# Recognition of a cyanobacterial protein by a minibinder

The target is a putative restriction endonuclease domain-containing protein from Cyanophyceae. The sequence shown may be one domain of it.

Target sequence: MTATLPIAHFSITDYHRMIEAGIIGDRRIELINGLLVEMSPEGVEHTYFEENLAKQLEKALAGKAYVRENKPITLADSEPEPDIAVVKLPRSQYLQHHPFAEHILLVVEVAKSSLPYDRTIKKELYAQANIPEYWLVDLQNRRVMVWRSPQGKTYQTELECNLADLLSMAAFPKLSITVASIFAD

Starting binder, 67 residues: QFGPNVILSFEDAKKLAKQFMKEHGISGDDPEDIADFLEKKIADSDSDHLNLMKFLLAIIKKYLKNQ

In silico complex, binder last:
């Protein structure tokens, strides 16, 4: 027997048909560059520090932007569920569709074991989509990598923010949080 | 290595294929009839969901081969 299933590349509309049919269910699946990717369960540190950051961003951005946690964004050939997405108001527009790249001010991924994936494949994905800013919260090294100014598959600006640094979004440069507060336990 | 495709079950593939059939006014639960429908849609180059239909067909044919 020589049968192996072919690797299939799916469109966004294919993926939505799968969701509508109920066959994705409660599995942690994303569509990434046309491929269905099943994500590992989140560990306790990931959940804790992601929530820390989301709450601080919600507080800092109250009335200025909408902070989404673990919800889809719709890109050309992908529909990831980033740990945090900061998107434009009004929130009601997202009754019609998930945020598109043009609605997104910031994407955040919180990573420990997924660090190689989030630093390479996810970074390239978000840059290609023209998402203006990407943060990688590196739980292993207790730092935040910041990428801005997407051009093609790369970001033109790269910053490393350590515990002593202030962190701000380019879209709201006067609103900052301390990196240390992200890792507060 | 990251990223092997998620495996859809025969039941998942059948469920989605039946929804496509229903949209085209066709009903049926027989895997052979479902495969025939998918083959016709693929051949017609009516391709809104061509890659998805090819994938569903592969799963259903694998099931039929193993009966």

The site includes a target helix bearing Asp14, Arg17, Met18 and Ala21, flanked by loop residues Phe10 and Ile23. Nearby lie a strand running through Leu36 to Glu38 and another helix bearing Pro116, Tyr117 and Ile121.

All structures and effects described here are computed, and none is measured. Every substitution is made in the binder, on the best design so far, which is initially the starting sequence.

## 1. Glutamate 23 to aspartate

Glu23, in the binder's first helix, forms a salt bridge with target Arg17. For binding to the target, shortening it to aspartate is predicted to be harmful. No reliable pose emerges, and the substitution is dropped. Aspartate keeps the charge but has one methylene fewer, so it may fall short of the arginine.

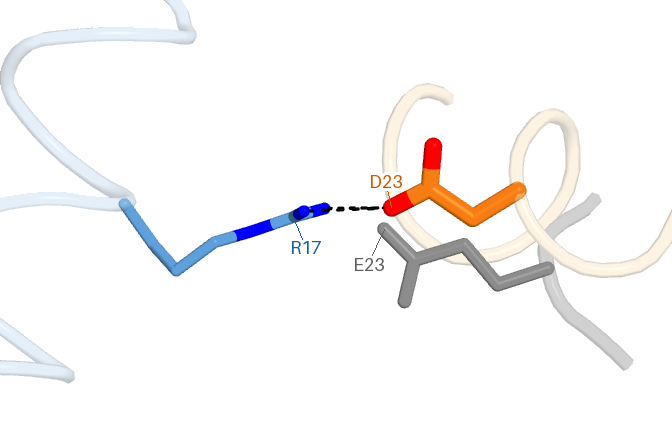
Glutamate 23 to aspartate beside target Arg17, with the old side chain gray, the new one orange and target residues blue. Throughout, dashed lines are the polar contacts of just the one model drawn; some don't hold up in repeat predictions, and the text doesn't count them.

## 2. Asparagine 5 to aspartate, leucine 16 to lysine, phenylalanine 20 to histidine

Loop residue Asn5 has no steady partner. In the first helix, Leu16 rests against target Arg17, Met18 and Ile23, and Phe20 against Arg17. With these substitutions, the target is expected to find the binder a looser partner. The complex cannot be modelled confidently, and none is kept. Making two greasy contacts polar could be responsible, though the effects are inseparable.

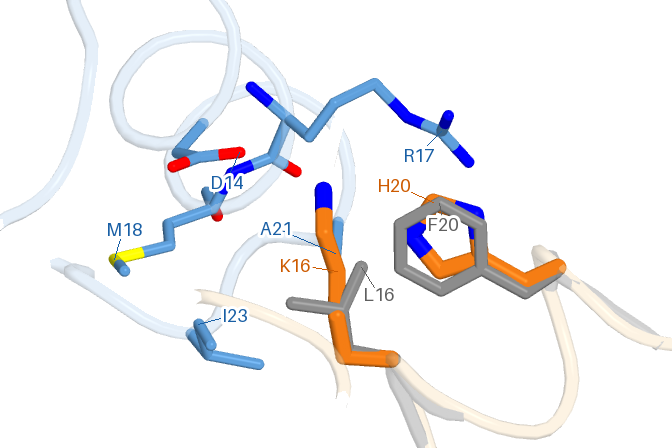
Leucine 16 to lysine and phenylalanine 20 to histidine, overlaid on the earlier pose near target Arg17, Met18 and Ile23.

## 3. Leucine 8 to aspartate, glutamine 19 to tryptophan, asparagine 51 to glutamine

Loop residue Leu8 touches target Ile23, and Gln19 in the first helix touches Ala21. Asn51, in the third helix, hydrogen-bonds to the backbone of target His9. The predicted verdict on binding is unfavorable. The pose is uncertain, and all are discarded. A carboxylate is a poor neighbor for isoleucine, but the bulky tryptophan or longer amide could also contribute.

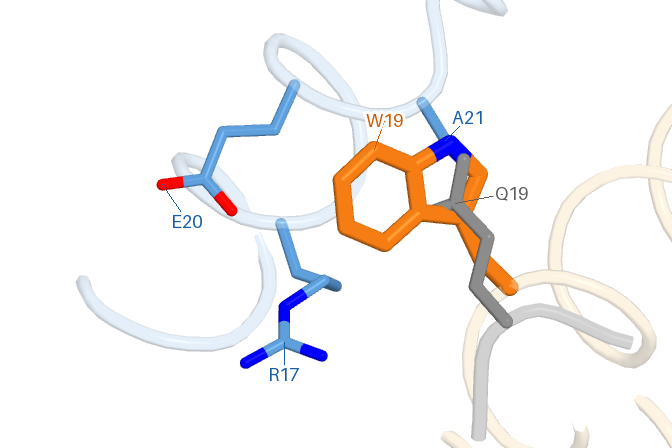
Glutamine 19 to tryptophan with target Arg17, Glu20 and Ala21.

## 4. Histidine 49 to glutamate

His49, in a loop, lies against target Thr13 and Arg17 and hydrogen-bonds to Asp14. The computed consequence for complex formation is a loss. No dependable arrangement is found, and histidine stays. Glutamate probably removes a hydrogen-bond donor while bringing like charge toward Asp14.

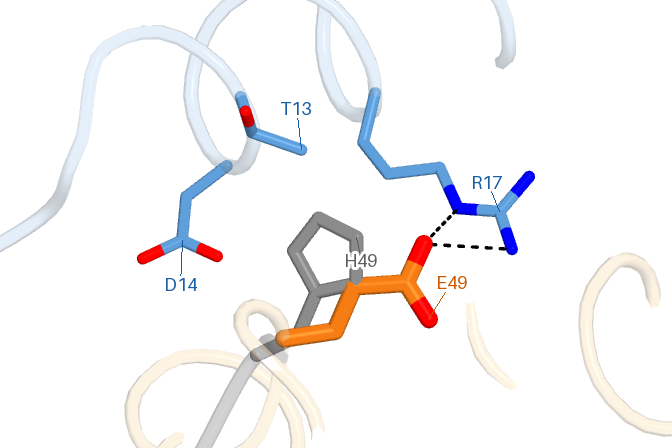
Histidine 49 to glutamate with target Thr13, Asp14 and Arg17.

## 5. Leucine 16 to arginine

Leu16 covers target Met18 and Ile23 and touches Arg17. Relative to the best design so far, arginine is predicted to be detrimental to binding. The binder has no convincing placement, so leucine remains. A positive charge seems ill suited to a hydrophobic patch bordered by another arginine, which would also fit the lysine in design 2.

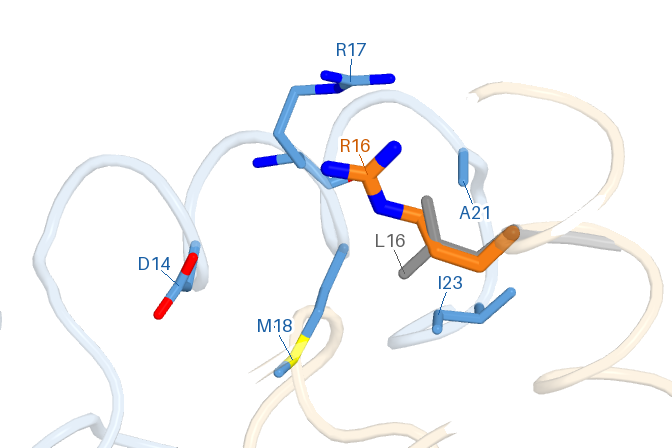
Leucine 16 to arginine, overlaid on the earlier pose near target Arg17, Met18 and Ile23.

## 6. Phenylalanine 2 to tyrosine, leucine 8 to alanine, leucine 16 to arginine

Phe2, in the N-terminal loop, grazes target Tyr117, while both leucines contact target Ile23. For binding, the combination is computed to be harmful. It yields no trustworthy pose and is set aside. Arginine at position 16 is unfavorable alone, so little can be learned about its companions.

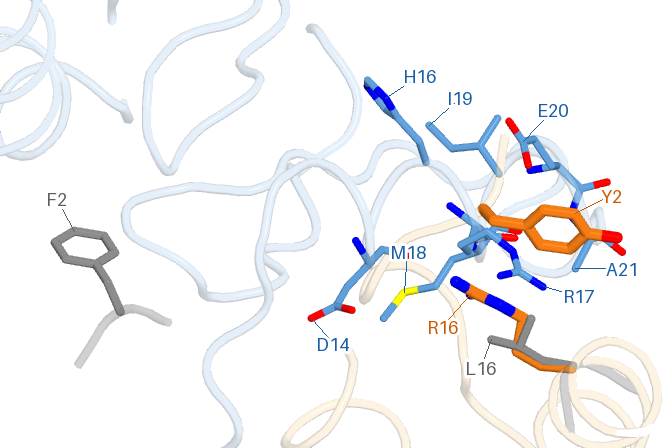
Phenylalanine 2 to tyrosine and leucine 16 to arginine, overlaid on the earlier pose with target residues including Arg17, Met18 and Ala21.

## 7. Glycine 3 to proline

Gly3, in the N-terminal loop, makes no lasting contact. With proline engineered here, the target is expected to find the binder a much tighter partner, and this becomes the best design so far.

Pro3 nestles against target Val37, Met39 and Tyr117. Its neighbors engage too: Phe2 gains target Pro116 and Ile121, and Pro4 forms a backbone hydrogen bond with target Glu38. The ring probably supplies nonpolar surface while restricting a flexible backbone, lowering the cost of ordering the whole segment.

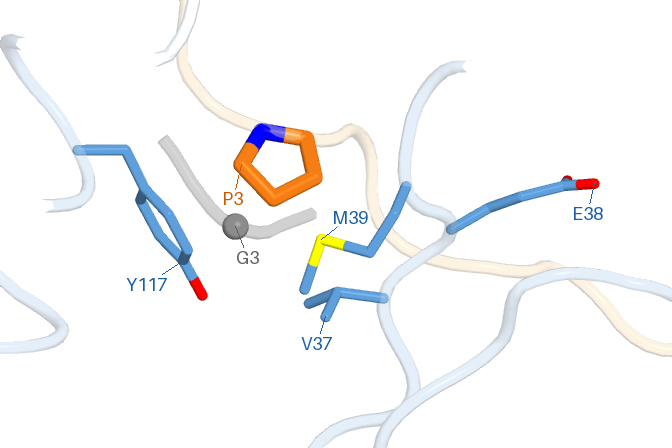
Glycine 3 to proline with target Val37, Glu38, Met39 and Tyr117, the old binder overlaid on the new pose.

## 8. Phenylalanine 2 to aspartate, proline 3 to asparagine, proline 4 to tyrosine

Phe2 and Pro3 now occupy the patch around target Tyr117, and Pro4 bonds to the backbone of Glu38. The predicted verdict on replacing them is strongly unfavorable. No credible pose survives, and the substitutions are dropped. Polar groups on this hydrophobic surface and a less restrained backbone are plausible causes, although no single change is isolated.

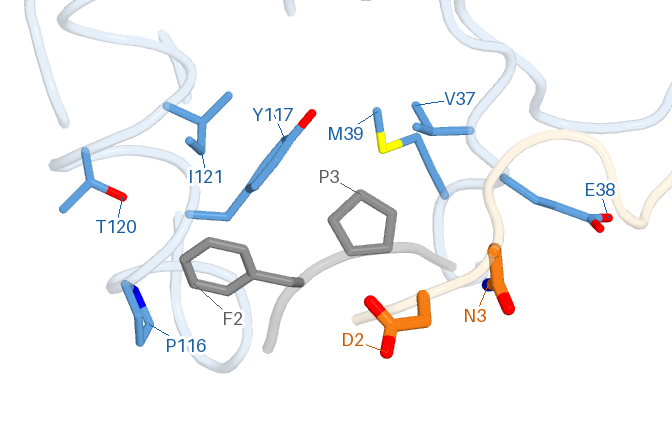
Phenylalanine 2 to aspartate and proline 3 to asparagine, overlaid on the earlier pose near target Val37, Met39, Pro116, Tyr117 and Ile121.

## 9. Histidine 49 to asparagine

His49 hydrogen-bonds to target Asp14 and leans on Thr13 and Arg17. The computed consequence for complex formation is essentially no difference, so histidine is retained. Asn49 keeps the hydrogen bond without the packing. Elsewhere, Leu16 gains contact with target Arg17, and Lys15 loses its bond to the backbone of target Ala21. Set beside design 4, this suggests that a neutral donor matters more than the ring.

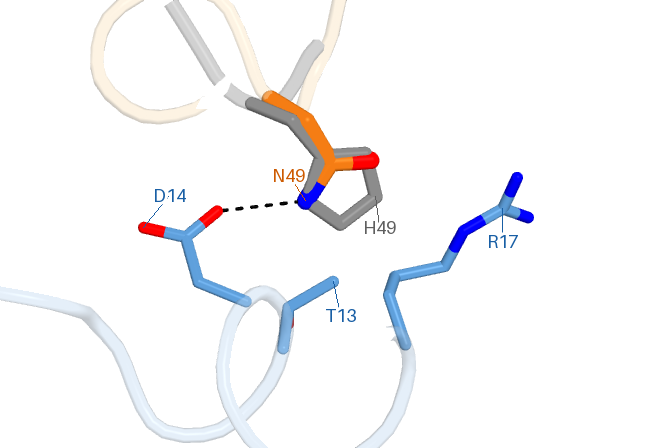
Histidine 49 to asparagine with target Thr13, Asp14 and Arg17.

## 10. Proline 4 to lysine

Pro4 meets target Glu38 backbone to backbone. Relative to the best design so far, lysine is predicted to be about neutral for binding, and it is not adopted. Lys4 makes the same hydrogen bond, with no salt bridge appearing. A main-chain interaction presumably leaves some freedom in the side chain.

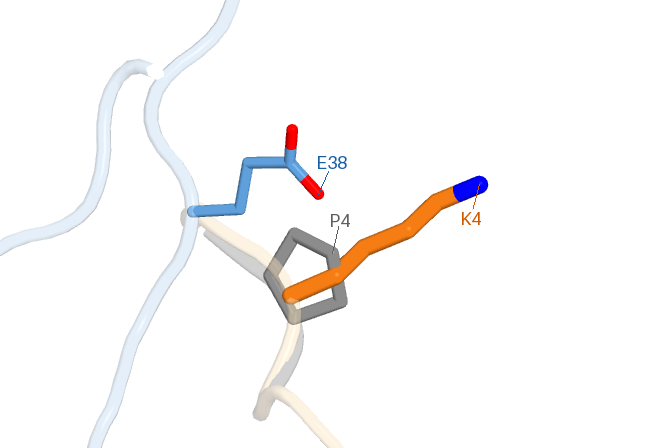
Proline 4 to lysine beside target Glu38.

## 11. Phenylalanine 2 to asparagine, isoleucine 7 to leucine, aspartate 48 to glutamate

Phe2 contacts target Pro116, Tyr117 and Ile121, whereas loop residues Ile7 and Asp48 have no steady partners. For binding, this set is predicted to be harmful, and it is discarded. Asn2 disengages, and Pro3 loses target Val37, Met39 and Tyr117. Leu7 only brushes target Arg27, as Glu48 does Thr13 and Asp14. Release of the N-terminus may explain the loss, but cannot be assigned to one substitution.

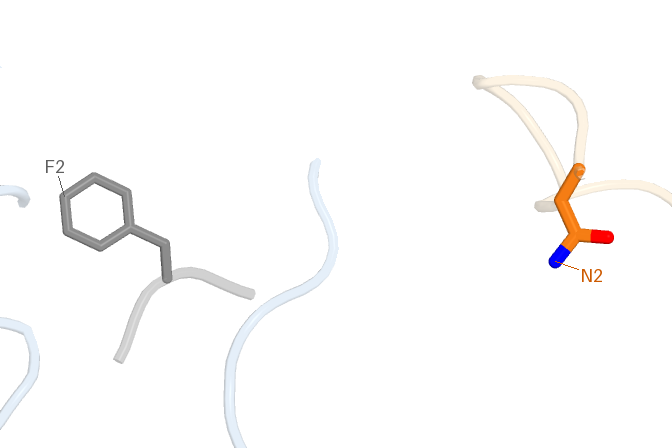
Phenylalanine 2 to asparagine, with the old binder overlaid on the new pose and no target residue close enough to draw.

## 12. Proline 4 to alanine, leucine 8 to phenylalanine, leucine 16 to isoleucine

Pro4 bonds to target Glu38, Leu8 touches Ile23, and Leu16 lies on Met18, Ala21 and Ile23. After these substitutions, the target is expected to find the binder a much looser partner, so none is kept.

Ala4 and Ile16 preserve their partners, and Phe8 adds target Met18 and Leu36. Gln19 gains a hydrogen bond to the backbone of target Glu20, while Lys15 loses its bond to Ala21. These contacts do not explain so large a decline.

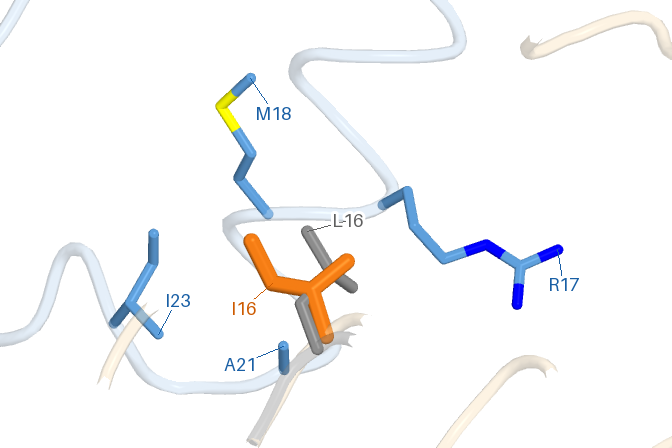
Leucine 16 to isoleucine with target Arg17, Met18, Ala21 and Ile23.

## 13. Isoleucine 7 to leucine

Ile7 sits in the N-terminal loop without a regular target contact. The predicted verdict on leucine is strongly unfavorable, and isoleucine stays. Leu7 gains a backbone hydrogen bond to target Arg27, and Leu16 reaches target Arg17. However, Phe2 loses target Pro116, and the bond between Pro4 and target Glu38 disappears. In this sequence context, the change may shift the loop.

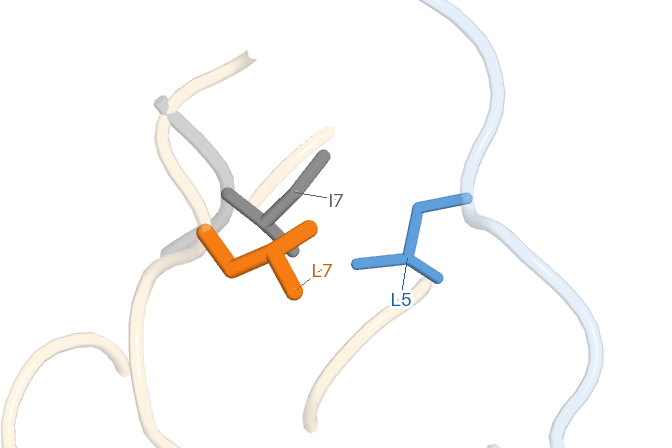
Isoleucine 7 to leucine near target Leu5.

## 14. Leucine 52 to valine

Leu52, in the third helix, rests on target Phe10 and Asp14. The computed consequence for complex formation is a large loss, and leucine is kept. Val52 has the same partners and Leu16 gains target Arg17, but Lys15 and Gln19 both lose target Ala21. Shorter and less favorable in a helix, valine may fill the space poorly and alter how the binder sits.

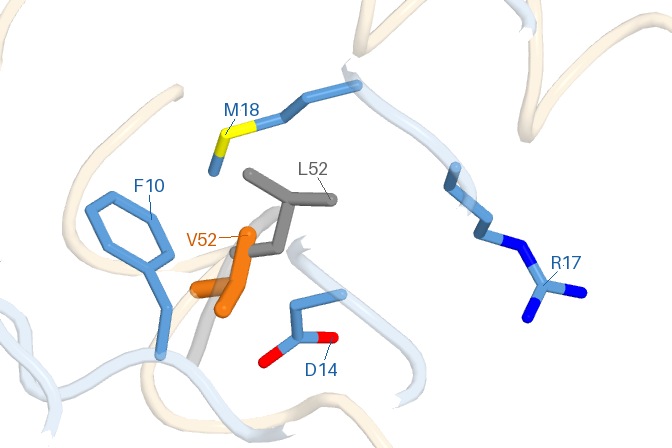
Leucine 52 to valine with target Phe10, Asp14, Arg17 and Met18.

## 15. Isoleucine 7 to leucine, phenylalanine 10 to tyrosine, glutamine 19 to methionine

Neither Ile7 nor the binder's Phe10, in the first helix, has a steady target contact, while Gln19 touches target Ala21. Relative to the best design so far, the combination is predicted to benefit binding, and all three are carried forward.

Leu7 and Tyr10 remain disengaged, but Met19 spreads across target Arg17, Glu20 and Ala21. Leu16 gains target Arg17, Lys15 loses its bond to Ala21, and binder Glu23 approaches the like-charged target Glu20. Methionine's flexible nonpolar chain may help, but it is not tested alone. The contacts do not show why leucine at position 7, so costly by itself, is accommodated here.

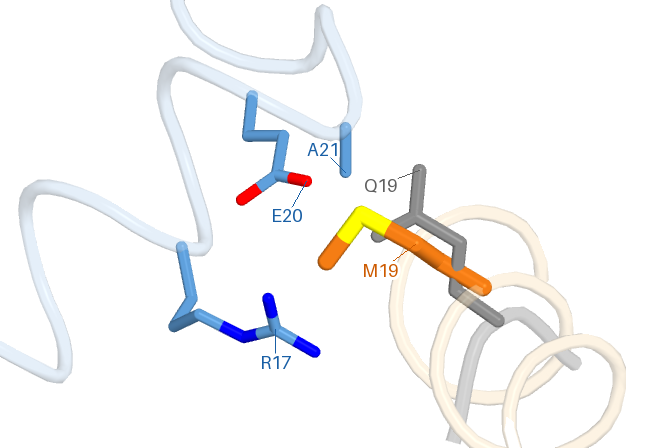
Glutamine 19 to methionine with target Arg17, Glu20 and Ala21.

## The resulting binder

Design 15 is the best overall, with a confidently modelled interface and much better predicted binding than the start. It carries Pro3, Leu7, Tyr10 and Met19.

Final sequence: QFPPNVLLSYEDAKKLAKMFMKEHGISGDDPEDIADFLEKKIADSDSDHLNLMKFLLAIIKKYLKNQ

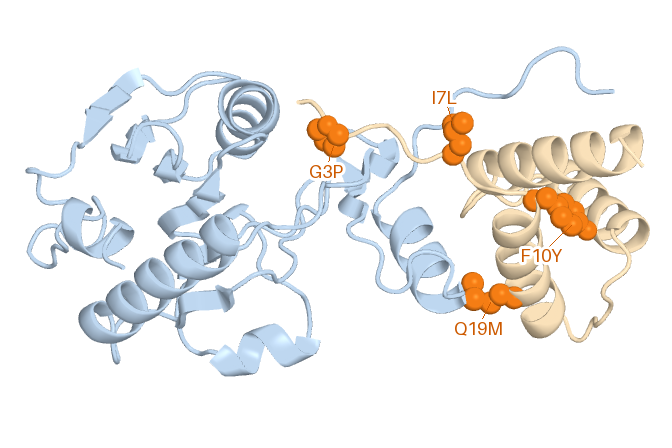
The final complex, with the target pale blue, the binder pale orange and side chains that differ from the start as orange spheres.

## What the target asks of a binder

The predictions favor a nonpolar, restrained N-terminus. Proline at binder position 3, against target Val37, Met39 and Tyr117, gives the clearest gain, with Phe2 covering the adjoining helix. Positions 4 and 6 bond to the target strand through their backbones, and position 4 accepts lysine.

Along the binder's first helix, they favor leucine at 16 over target Met18 and a full-length glutamate at 23 facing Arg17. Leu8, Phe20 and Met19 add packing, though none is tested separately. Position 49 appears to need a hydrogen-bond donor for target Asp14, and Leu52, alongside Phe55, covers target Phe10.

They disfavor positive charge at 16, glutamate at 49 and shorter side chains at 23 or 52. Designs with small polar residues at 2 also fare poorly, always alongside other changes. Leucine at 7 is favored only in combination, so even a conservative substitution is best judged within its full sequence.